Q: The target is a KOW domain-containing protein from Halalkalibacter, possibly just one domain of it: MSDVAEKPEINIQIDDRVEVTKGEYKGEKATVINVYNNTIAVNFDAITQQDGSNLRTVVKHDSYKKITG

The starting antibody Fv, numbered sequentially along each chain (H: heavy, L: light, target residues unprefixed), is: VH: QVQLQESGPGLVAPSQSLSITCTVSGFSPTDLNDNWVRQPPGKGLEWLGMIFQSGTKEYNSALKSRLSISKDNSKSQVFLKMNSLHTDDTARYYCARGNHYALSYWGQGTTLTVSS VL: DIVLTQSPASLSASVGETVTITCRASGNINKYLAWYQQKQGKSPQLLVYYADNLADGVPSRFSGSGSGTQYSLKINSLQPEDFGSYYCQHLLFFLGTFGGGTKLEIK

Folding the sequences together gives this model.
């Protein structure tokens, strides 16, 4: 039986809570709305866009940590 | 290989509503999102909105009050609804699939004419 | 919202010439910028993603460049099939924005 080397699985899910650990949004808290191969899409709690809605952007998988709140 | 096909009413009167369906067939990368884009005759491309895996939607801010995007994963269909149509909503409407890098897959588009 | 300003709006050039189209963003988009070609009567087709990566099947005479707020598409040695419209776009903030387009016409 051939040995298949598997990629490490991303341990993040839609609706998980995260805190950004690197870059422009370091320290900001957000909710996961999409999981991509190299990033997650998040909806920030406290940052708003010009139309008054919360900011949405991508965060690389090495640039956030899961949180409980 | 993924294929996208839009279908819609063709001709609609002002003040009425538009409903367009995008049918997705074939294999698609799992991390792509559905987007809607339109192009008025002789003019540029205008992004209308998208739907995330979570069901969260994002809309062009100028049109947000008139737009609704939804999908039915069991039928592989994505829907665009636009209310209170004006004649300047006349355009070719595309569905497109992509991520934050780019829209990699495009349908052929369907023409909507808004005219009395 | 980030605004993309594309220039020139139209451009006339001859087969064999080299042209450059620019796209300026009103804020930093961190290379999350795509270029599309649209031939008359056809759907847009992806040329470049992440500022400087060619999509599969795109001829090497196309190249993208830029960072921050300034981006360019360069087409070396124009061919007859390159005439049409070109658009830049970003989706980084999920308020998708296209540039106004550049119509590339045969001289």
């Amino acid at each position: 039986m051939s040995d298949v080397a598997e990629k490490p699985e991303i341990n993040i899910q839609i609706d998980d809570r995260v805190e950004v650990t690197k870059g422009e949004y370091k320290g900001e808290k957000a909710t996961v709305i999409n999981v991509y191969n190299n990033t997650i899409a998040v909806n920030f709690d406290a940052i708003t866009q010009q139309d008054g809605s919360n900011l949405r952007t991508v965060v690389k998988h090495d640039s956030y940590k899961k949180i409980t709140g | 290989q993924v294929q996208l096909q839009e279908s819609g009413p063709g001709l609609v009167a002002p003040s009425q509503s538009l409903s367009i369906t995008c049918t997705v067939s074939g294999f698609s990368p799992t991390d792509l999102n559905d987007n809607w884009v339109r192009q008025p005759p002789g003019k540029g491309l205008e992004w209308l909105g998208m739907i995330f895996q979570s069901g969260t939607k994002e809309y062009n801010s100028a049109l947000k009050s008139r737009l609704s995007i939804s999908k039915d994963n069991s039928k592989s269909q994505v829907f665009l609804k636009m209310n209170s149509l004006h004649t300047d909503d006349t355009a070719r409407y595309y569905c497109a699939r992509g991520n934050h890098y780019a829209l990699s897959y495009w349908g052929q588009g369907t023409t909507l004419t808004v005219s009395s | 919202d980030i605004v993309l300003t594309q220039s020139p709006a139209s451009l006339s050039a001859s087969v064999g010439e080299t042209v450059t189209i620019t796209c300026r963003a009103s804020g930093n988009i961190n290379k999350y910028l795509a270029w599309y070609q649209q031939k008359q009567g056809k759907s847009p087709q992806l040329l470049v993603y992440y500022a400087d990566n060619l999509a599969d099947g795109v001829p090497s005479r196309f190249s993208g460049s830029g960072s921050g707020t300034q981006y360019s598409l360069k087409i070396n040695s124009l061919q007859p099939e390159d005439f049409g419209s070109y658009y830049c776009q970003h989706l980084l903030f999920f308020l998708g924005t296209f540039g106004g387009g550049t119509k590339l016409e045969i001289k």

A: The structures and binding effects discussed here are computed predictions, not experimental findings.

Q: The first candidate is L:F94W. In CDR-L3, L:F94 lies against A41, R56, T57 and V58. How does the variant bind compared with the starting design, our template?

A: It is predicted to bind more weakly, and its position on the target becomes uncertain. The larger indole may not fit the space that the phenyl ring fills.

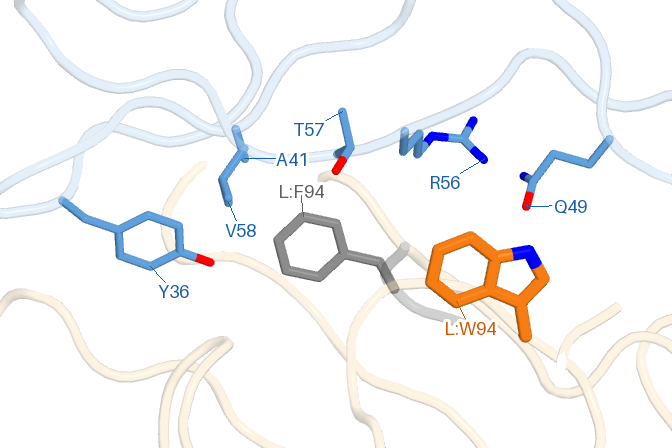
L:F94W overlaid on the template's pose near A41, R56, T57 and V58, with the old side chain gray, the new one orange and target residues blue. Here and below, any dashes link polar atoms that lie close in one sampled model; the text goes by what most predictions agree on, which may be fewer bonds.

Q: Its neighbor L:F93 rests on T57. Is the binder improved by L:F93N?

A: It appears not; predicted binding hardly changes, so the template stays. The asparagine touches L55 and hydrogen-bonds to T57, while H:T56 gains contact with R56. A polar interaction seems able to stand in for the ring here.

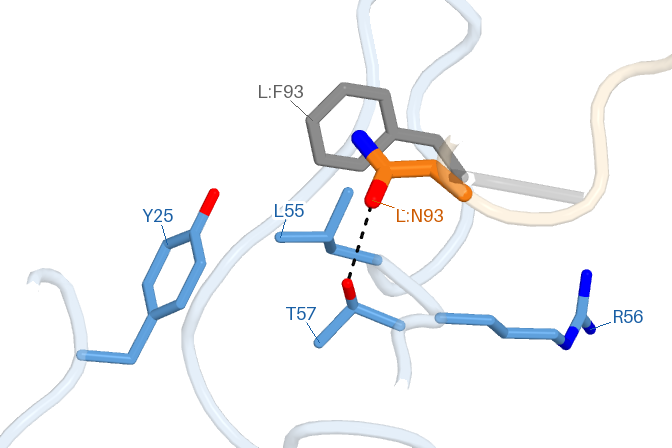
L:F93N beside L55, R56 and T57.

Q: In CDR-H2, H:F52 contacts I33, N34, A41 and R56. Is it true that H:F52V would leave binding unaffected?

A: No, predicted binding drops sharply, and no reliable pose emerges. Valine is hydrophobic too, but probably too short to span the strand residues that the ring covers.

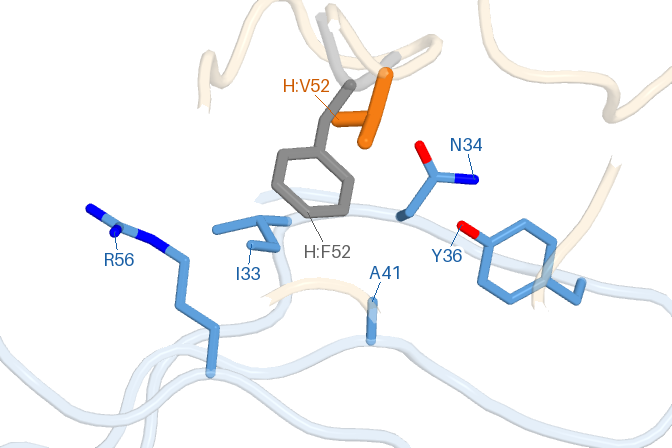
H:F52V overlaid on the template's pose among I33, N34, A41 and R56.

Q: H:F52I/H:S54T/L:F94V replaces both H:F52 and L:F94, along with a CDR-H2 serine that touches I33 and hydrogen-bonds to its backbone. Is this candidate predicted to bind more strongly?

A: No, it appears to bind far more weakly, with no dependable placement. Losing both rings plausibly strips away much of the packing around A41 and R56, although the effects of the three mutations cannot be separated.

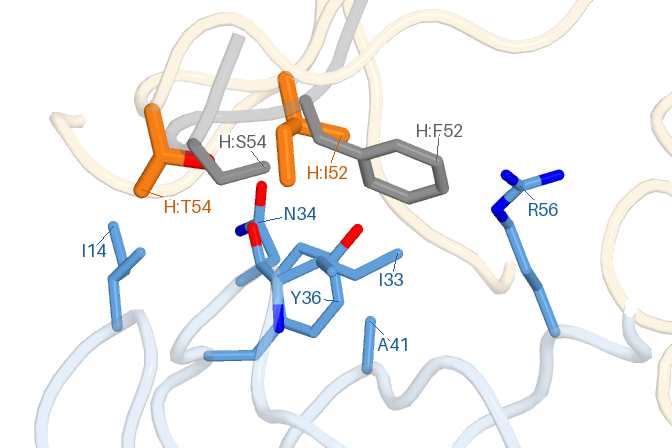
H:F52I and H:S54T overlaid on the template's pose near I33, N34, A41 and R56.

Q: L:F94L alone puts leucine where the ring meets A41 and R56 through V58. How does it compare with the template?

A: Predicted binding is much weaker, and the pose is unresolved. With tryptophan also unfavorable, the site seems to want phenylalanine's particular size and flat shape more than hydrophobicity in general.

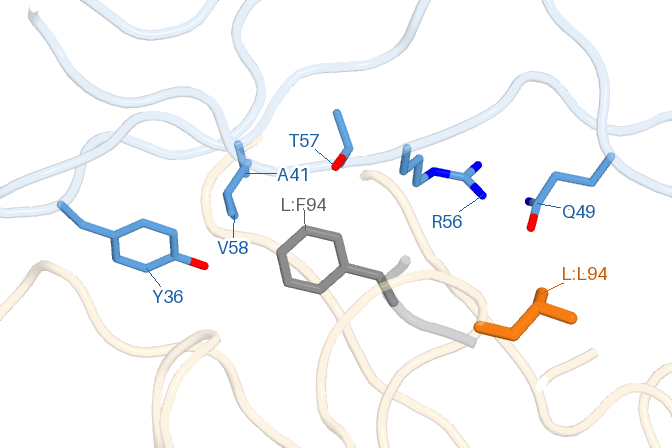
L:F94L with A41, R56, T57 and V58.

Q: H:F52H offers a different ring to I33, N34, A41 and R56. Does that improve the binder?

A: It appears not; computed binding worsens greatly, and the complex has no well-defined arrangement. Histidine is smaller and more polar, likely a poor partner for I33 and A41. Taken with valine, this suggests a need for a sizable nonpolar ring.

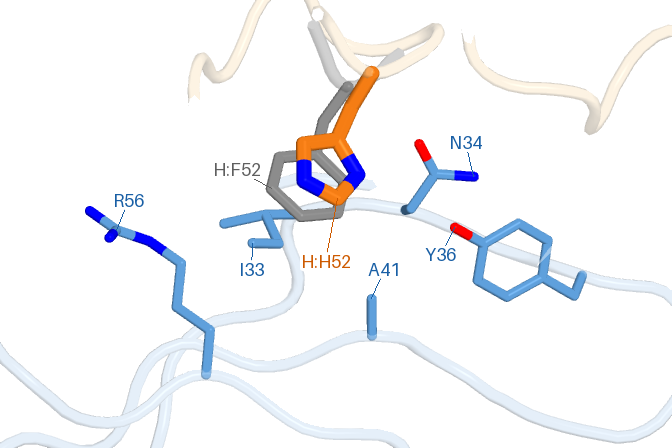
H:F52H overlaid on the template's pose near I33, N34, A41 and R56.

Q: In CDR-H1, H:N33 hydrogen-bonds to N34 and Y36 and also leans against that tyrosine. Would H:N33V leave binding unaffected?

A: No, binding is predicted to drop, and the pose becomes doubtful. Valine's side chain cannot form hydrogen bonds, which may be what this position needs.

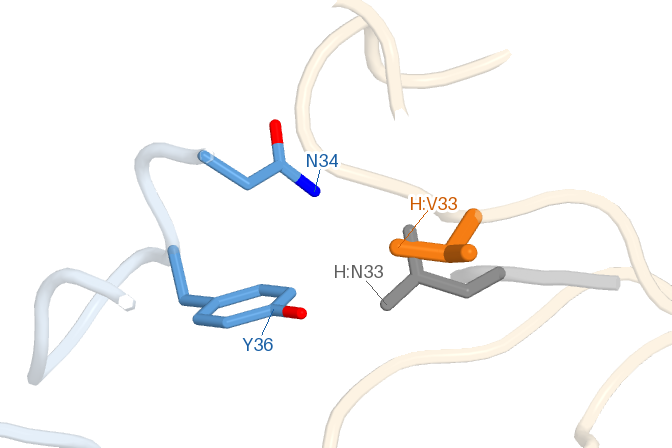
H:N33V next to N34 and Y36.

Q: H:N33D places a carboxylate at that same contact with N34 and Y36. Is it predicted to bind more strongly?

A: Yes, it appears to bind far more strongly, and it becomes the template. The aspartate keeps the packing and hydrogen bond with Y36, but the bond to N34 goes, as do the contacts between H:Q53 and N34. Meanwhile H:D31 settles against N37, H:F52 against Y36 and L:Y32 against V58. A charged acceptor may suit the tyrosine's hydroxyl better and let the surrounding loops seat differently.

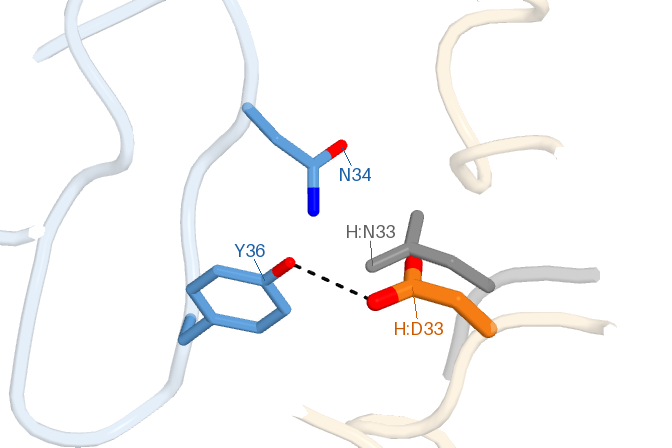
H:N33D next to N34 and Y36.

Q: Next is H:S54P/H:N99L/L:F93I. In this template, H:S54 touches I14 and hydrogen-bonds to the I33 backbone, H:N99 in CDR-H3 grazes Y36, and L:F93 lies on L55 and T57. How does this candidate compare?

A: It is predicted to bind much more weakly, without a trustworthy pose. Proline lacks serine's hydrogen-bond donors and could distort CDR-H2, but either of the other mutations might contribute.

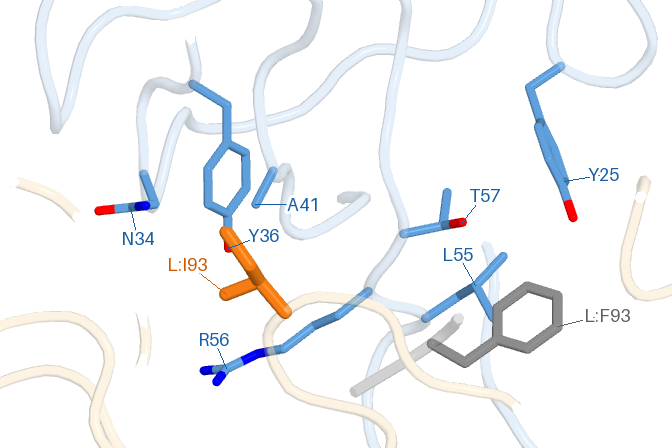
L:F93I overlaid on the template's pose near Y25, L55, R56 and T57.

Q: Consider H:P29D/H:K57T/H:E58W. H:P29 in CDR-H1 has no consistent target contact. In CDR-H2, H:K57 brushes R56, and H:E58 lies against that arginine and forms a salt bridge with it. Is the binder improved?

A: It appears so; predicted binding strengthens, and all three mutations enter the template. H:W58 rests against I33 and R56, neither H:D29 nor H:T57 holds a steady contact, and H:F52 loses touch with Y36. The new packing may help, as may removing a positive charge near R56, but no single mutation can take the credit. The salt bridge seems dispensable in this combination.

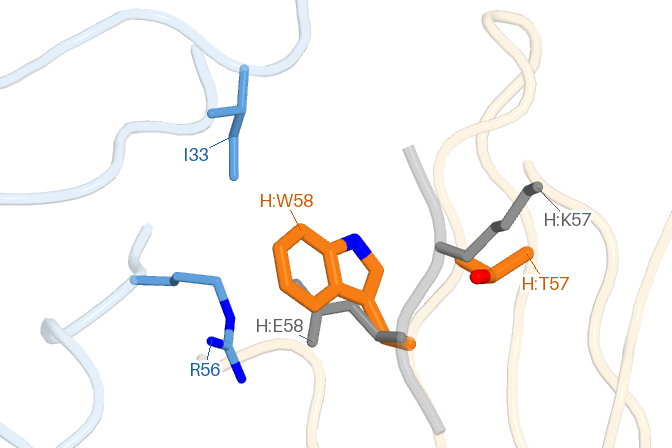
H:E58W and H:K57T near I33 and R56.

Q: H:D31 in CDR-H1 sits against Y36 and N37 and hydrogen-bonds to the N37 backbone. Is it true that H:D31S would leave binding unaffected?

A: No, modelled binding falls. Serine makes a hydrogen bond to N37 but loses the packing on both residues. H:D33 gains a bond to N34 and H:H100 packs closer to T39, apparently without compensating. Aspartate's reach or charge may suit this target loop better.

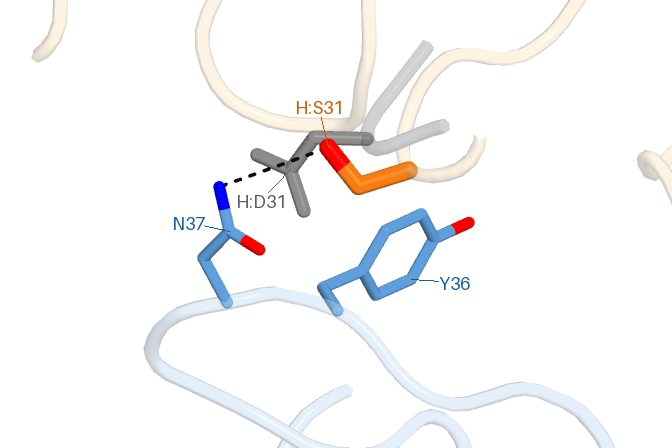
H:D31S beside Y36 and N37.

Q: In CDR-H3, H:H100 contacts Y36 and V58 and hydrogen-bonds to T39. Is H:H100L predicted to bind more strongly?

A: No, it appears to bind far more weakly, and its placement is unreliable. The imidazole probably does two jobs, offering a flat face for packing and a nitrogen for the threonine, and leucine has neither feature.

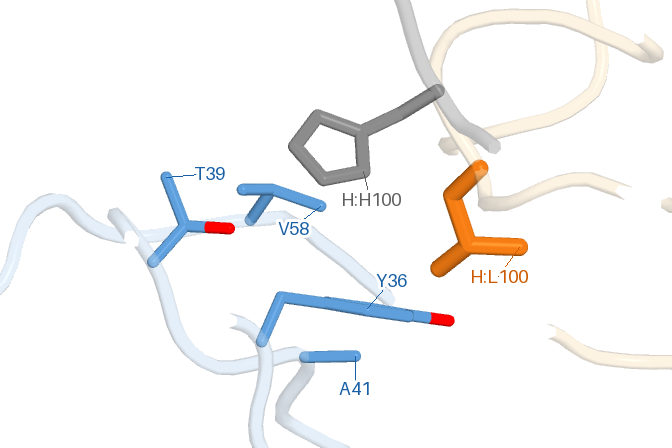
H:H100L among Y36, T39, A41 and V58.

Q: H:D31A shortens the aspartate that meets Y36 and N37 to a methyl group. How does that compare with the template?

A: Its predicted binding is weaker. Alanine still touches Y36 but loses N37, and H:H100 again gains packing with T39. Serine keeps a hydrogen bond, alanine keeps some packing, and neither matches aspartate, which suggests that the position benefits from both together.

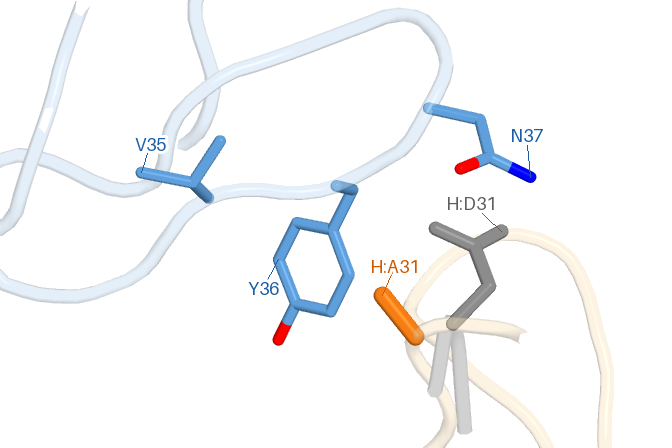
H:D31A beside V35, Y36 and N37.

Q: Now take H:T56F/H:Y101L/L:L95R. H:T56 in CDR-H2 has no regular target partner, H:Y101 in CDR-H3 skims N38 and T39, and L:L95 in CDR-L3 only just reaches Q49 and R56. Is this an improvement?

A: It appears not; predicted binding worsens severely, with no settled pose. The slight original contacts do not explain so large a loss. An arginine near R56 could be repelled, or the mutations could disturb the antibody's loops, but the cause is not isolated.

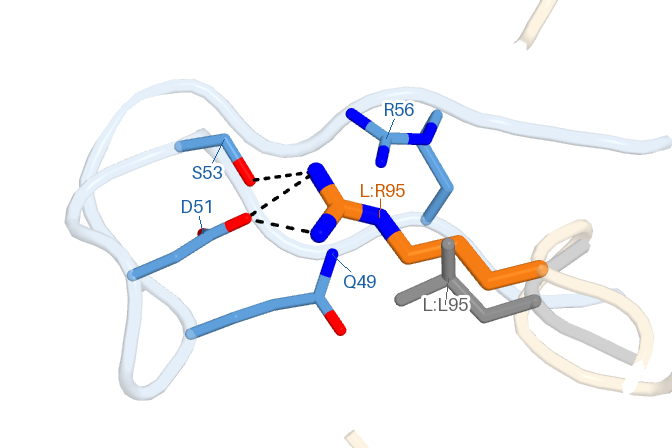
L:L95R near Q49, D51, S53 and R56.

Q: H:W58 currently lies against I33 and R56. Would H:W58S leave binding unaffected?

A: No, predicted binding rises, and this becomes the template. The serine itself only grazes R56, but H:T56 now meets I33, and backbone hydrogen bonds form from H:T57 to R56 and from L:L92 to the target's T57. A small side chain may let the loops approach that strand more closely. It also casts doubt on tryptophan's packing as the source of the earlier gain.

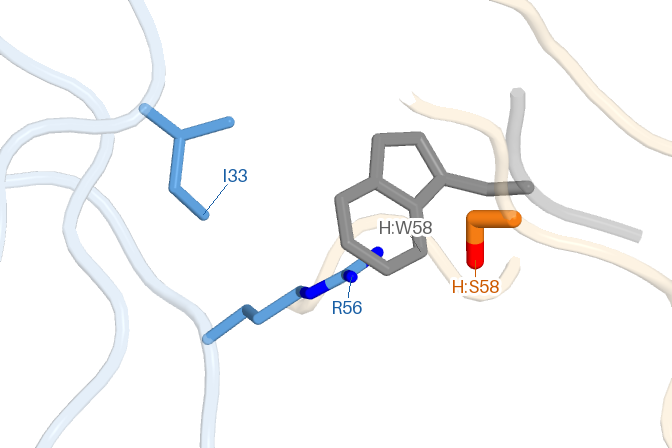
H:W58S near I33 and R56.

Q: H:T56A trims the threonine that now touches I33. Is it predicted to bind more strongly?

A: No, it appears comparable, and the template keeps threonine. Alanine makes no lasting contact with the target, so that touch on I33 probably contributes little.

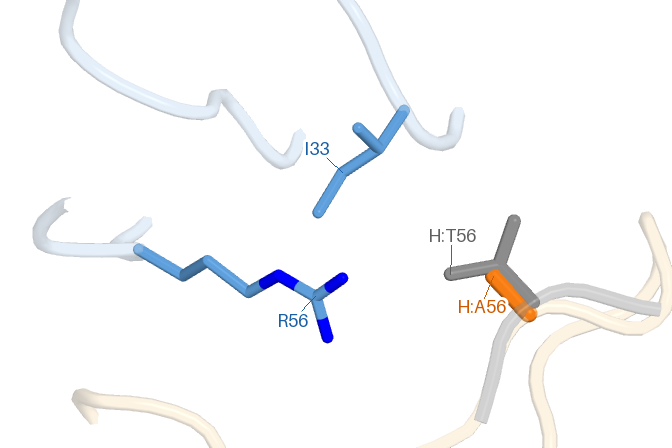
H:T56A near I33 and R56.

Q: Which design is best overall?

A: It is the one carrying H:P29D/H:N33D/H:K57T/H:E58S relative to the start. It is predicted to bind far better than the starting design, with a confidently modelled interface.

Its sequence is: VH: QVQLQESGPGLVAPSQSLSITCTVSGFSDTDLDDNWVRQPPGKGLEWLGMIFQSGTTSYNSALKSRLSISKDNSKSQVFLKMNSLHTDDTARYYCARGNHYALSYWGQGTTLTVSS VL: DIVLTQSPASLSASVGETVTITCRASGNINKYLAWYQQKQGKSPQLLVYYADNLADGVPSRFSGSGSGTQYSLKINSLQPEDFGSYYCQHLLFFLGTFGGGTKLEIK

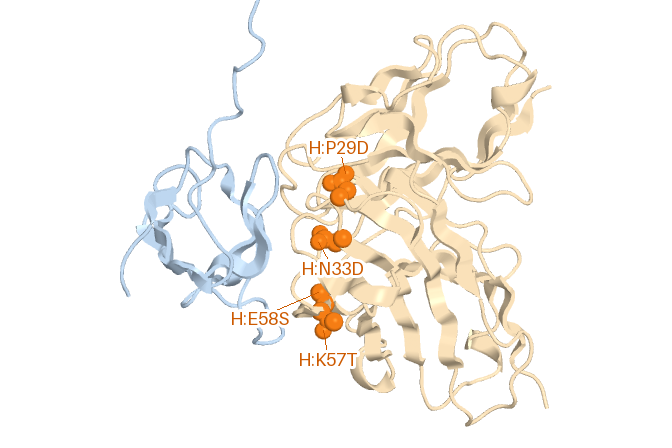
The whole final complex, with the target pale blue, the binder pale orange and side chains that differ from the start as orange spheres.

Q: What does this target want from a binder?

A: The predictions favor surrounding Y36 with polar side chains that can also pack. Aspartate at H:33 hydrogen-bonds to the tyrosine and gives the clearest gain from one mutation. Aspartate at H:31 lies against Y36 and holds the N37 backbone, while histidine at H:100 spans Y36 and V58 and bonds to T39.

On the neighboring strands they favor phenylalanine at H:52, over I33 and N34, and at L:94, against Y36, A41 and R56 through V58. Near R56, a small serine at H:58 is preferred to tryptophan, apparently leaving room for backbone hydrogen bonds, and no salt bridge from that position seems necessary. There is some freedom at L:93, which tolerates asparagine, and at H:56, which tolerates alanine.

The predictions argue against shrinking either central phenylalanine, enlarging L:F94, shortening H:D31, or putting aliphatic side chains in place of the hydrogen-bonding ones at H:33 and H:100.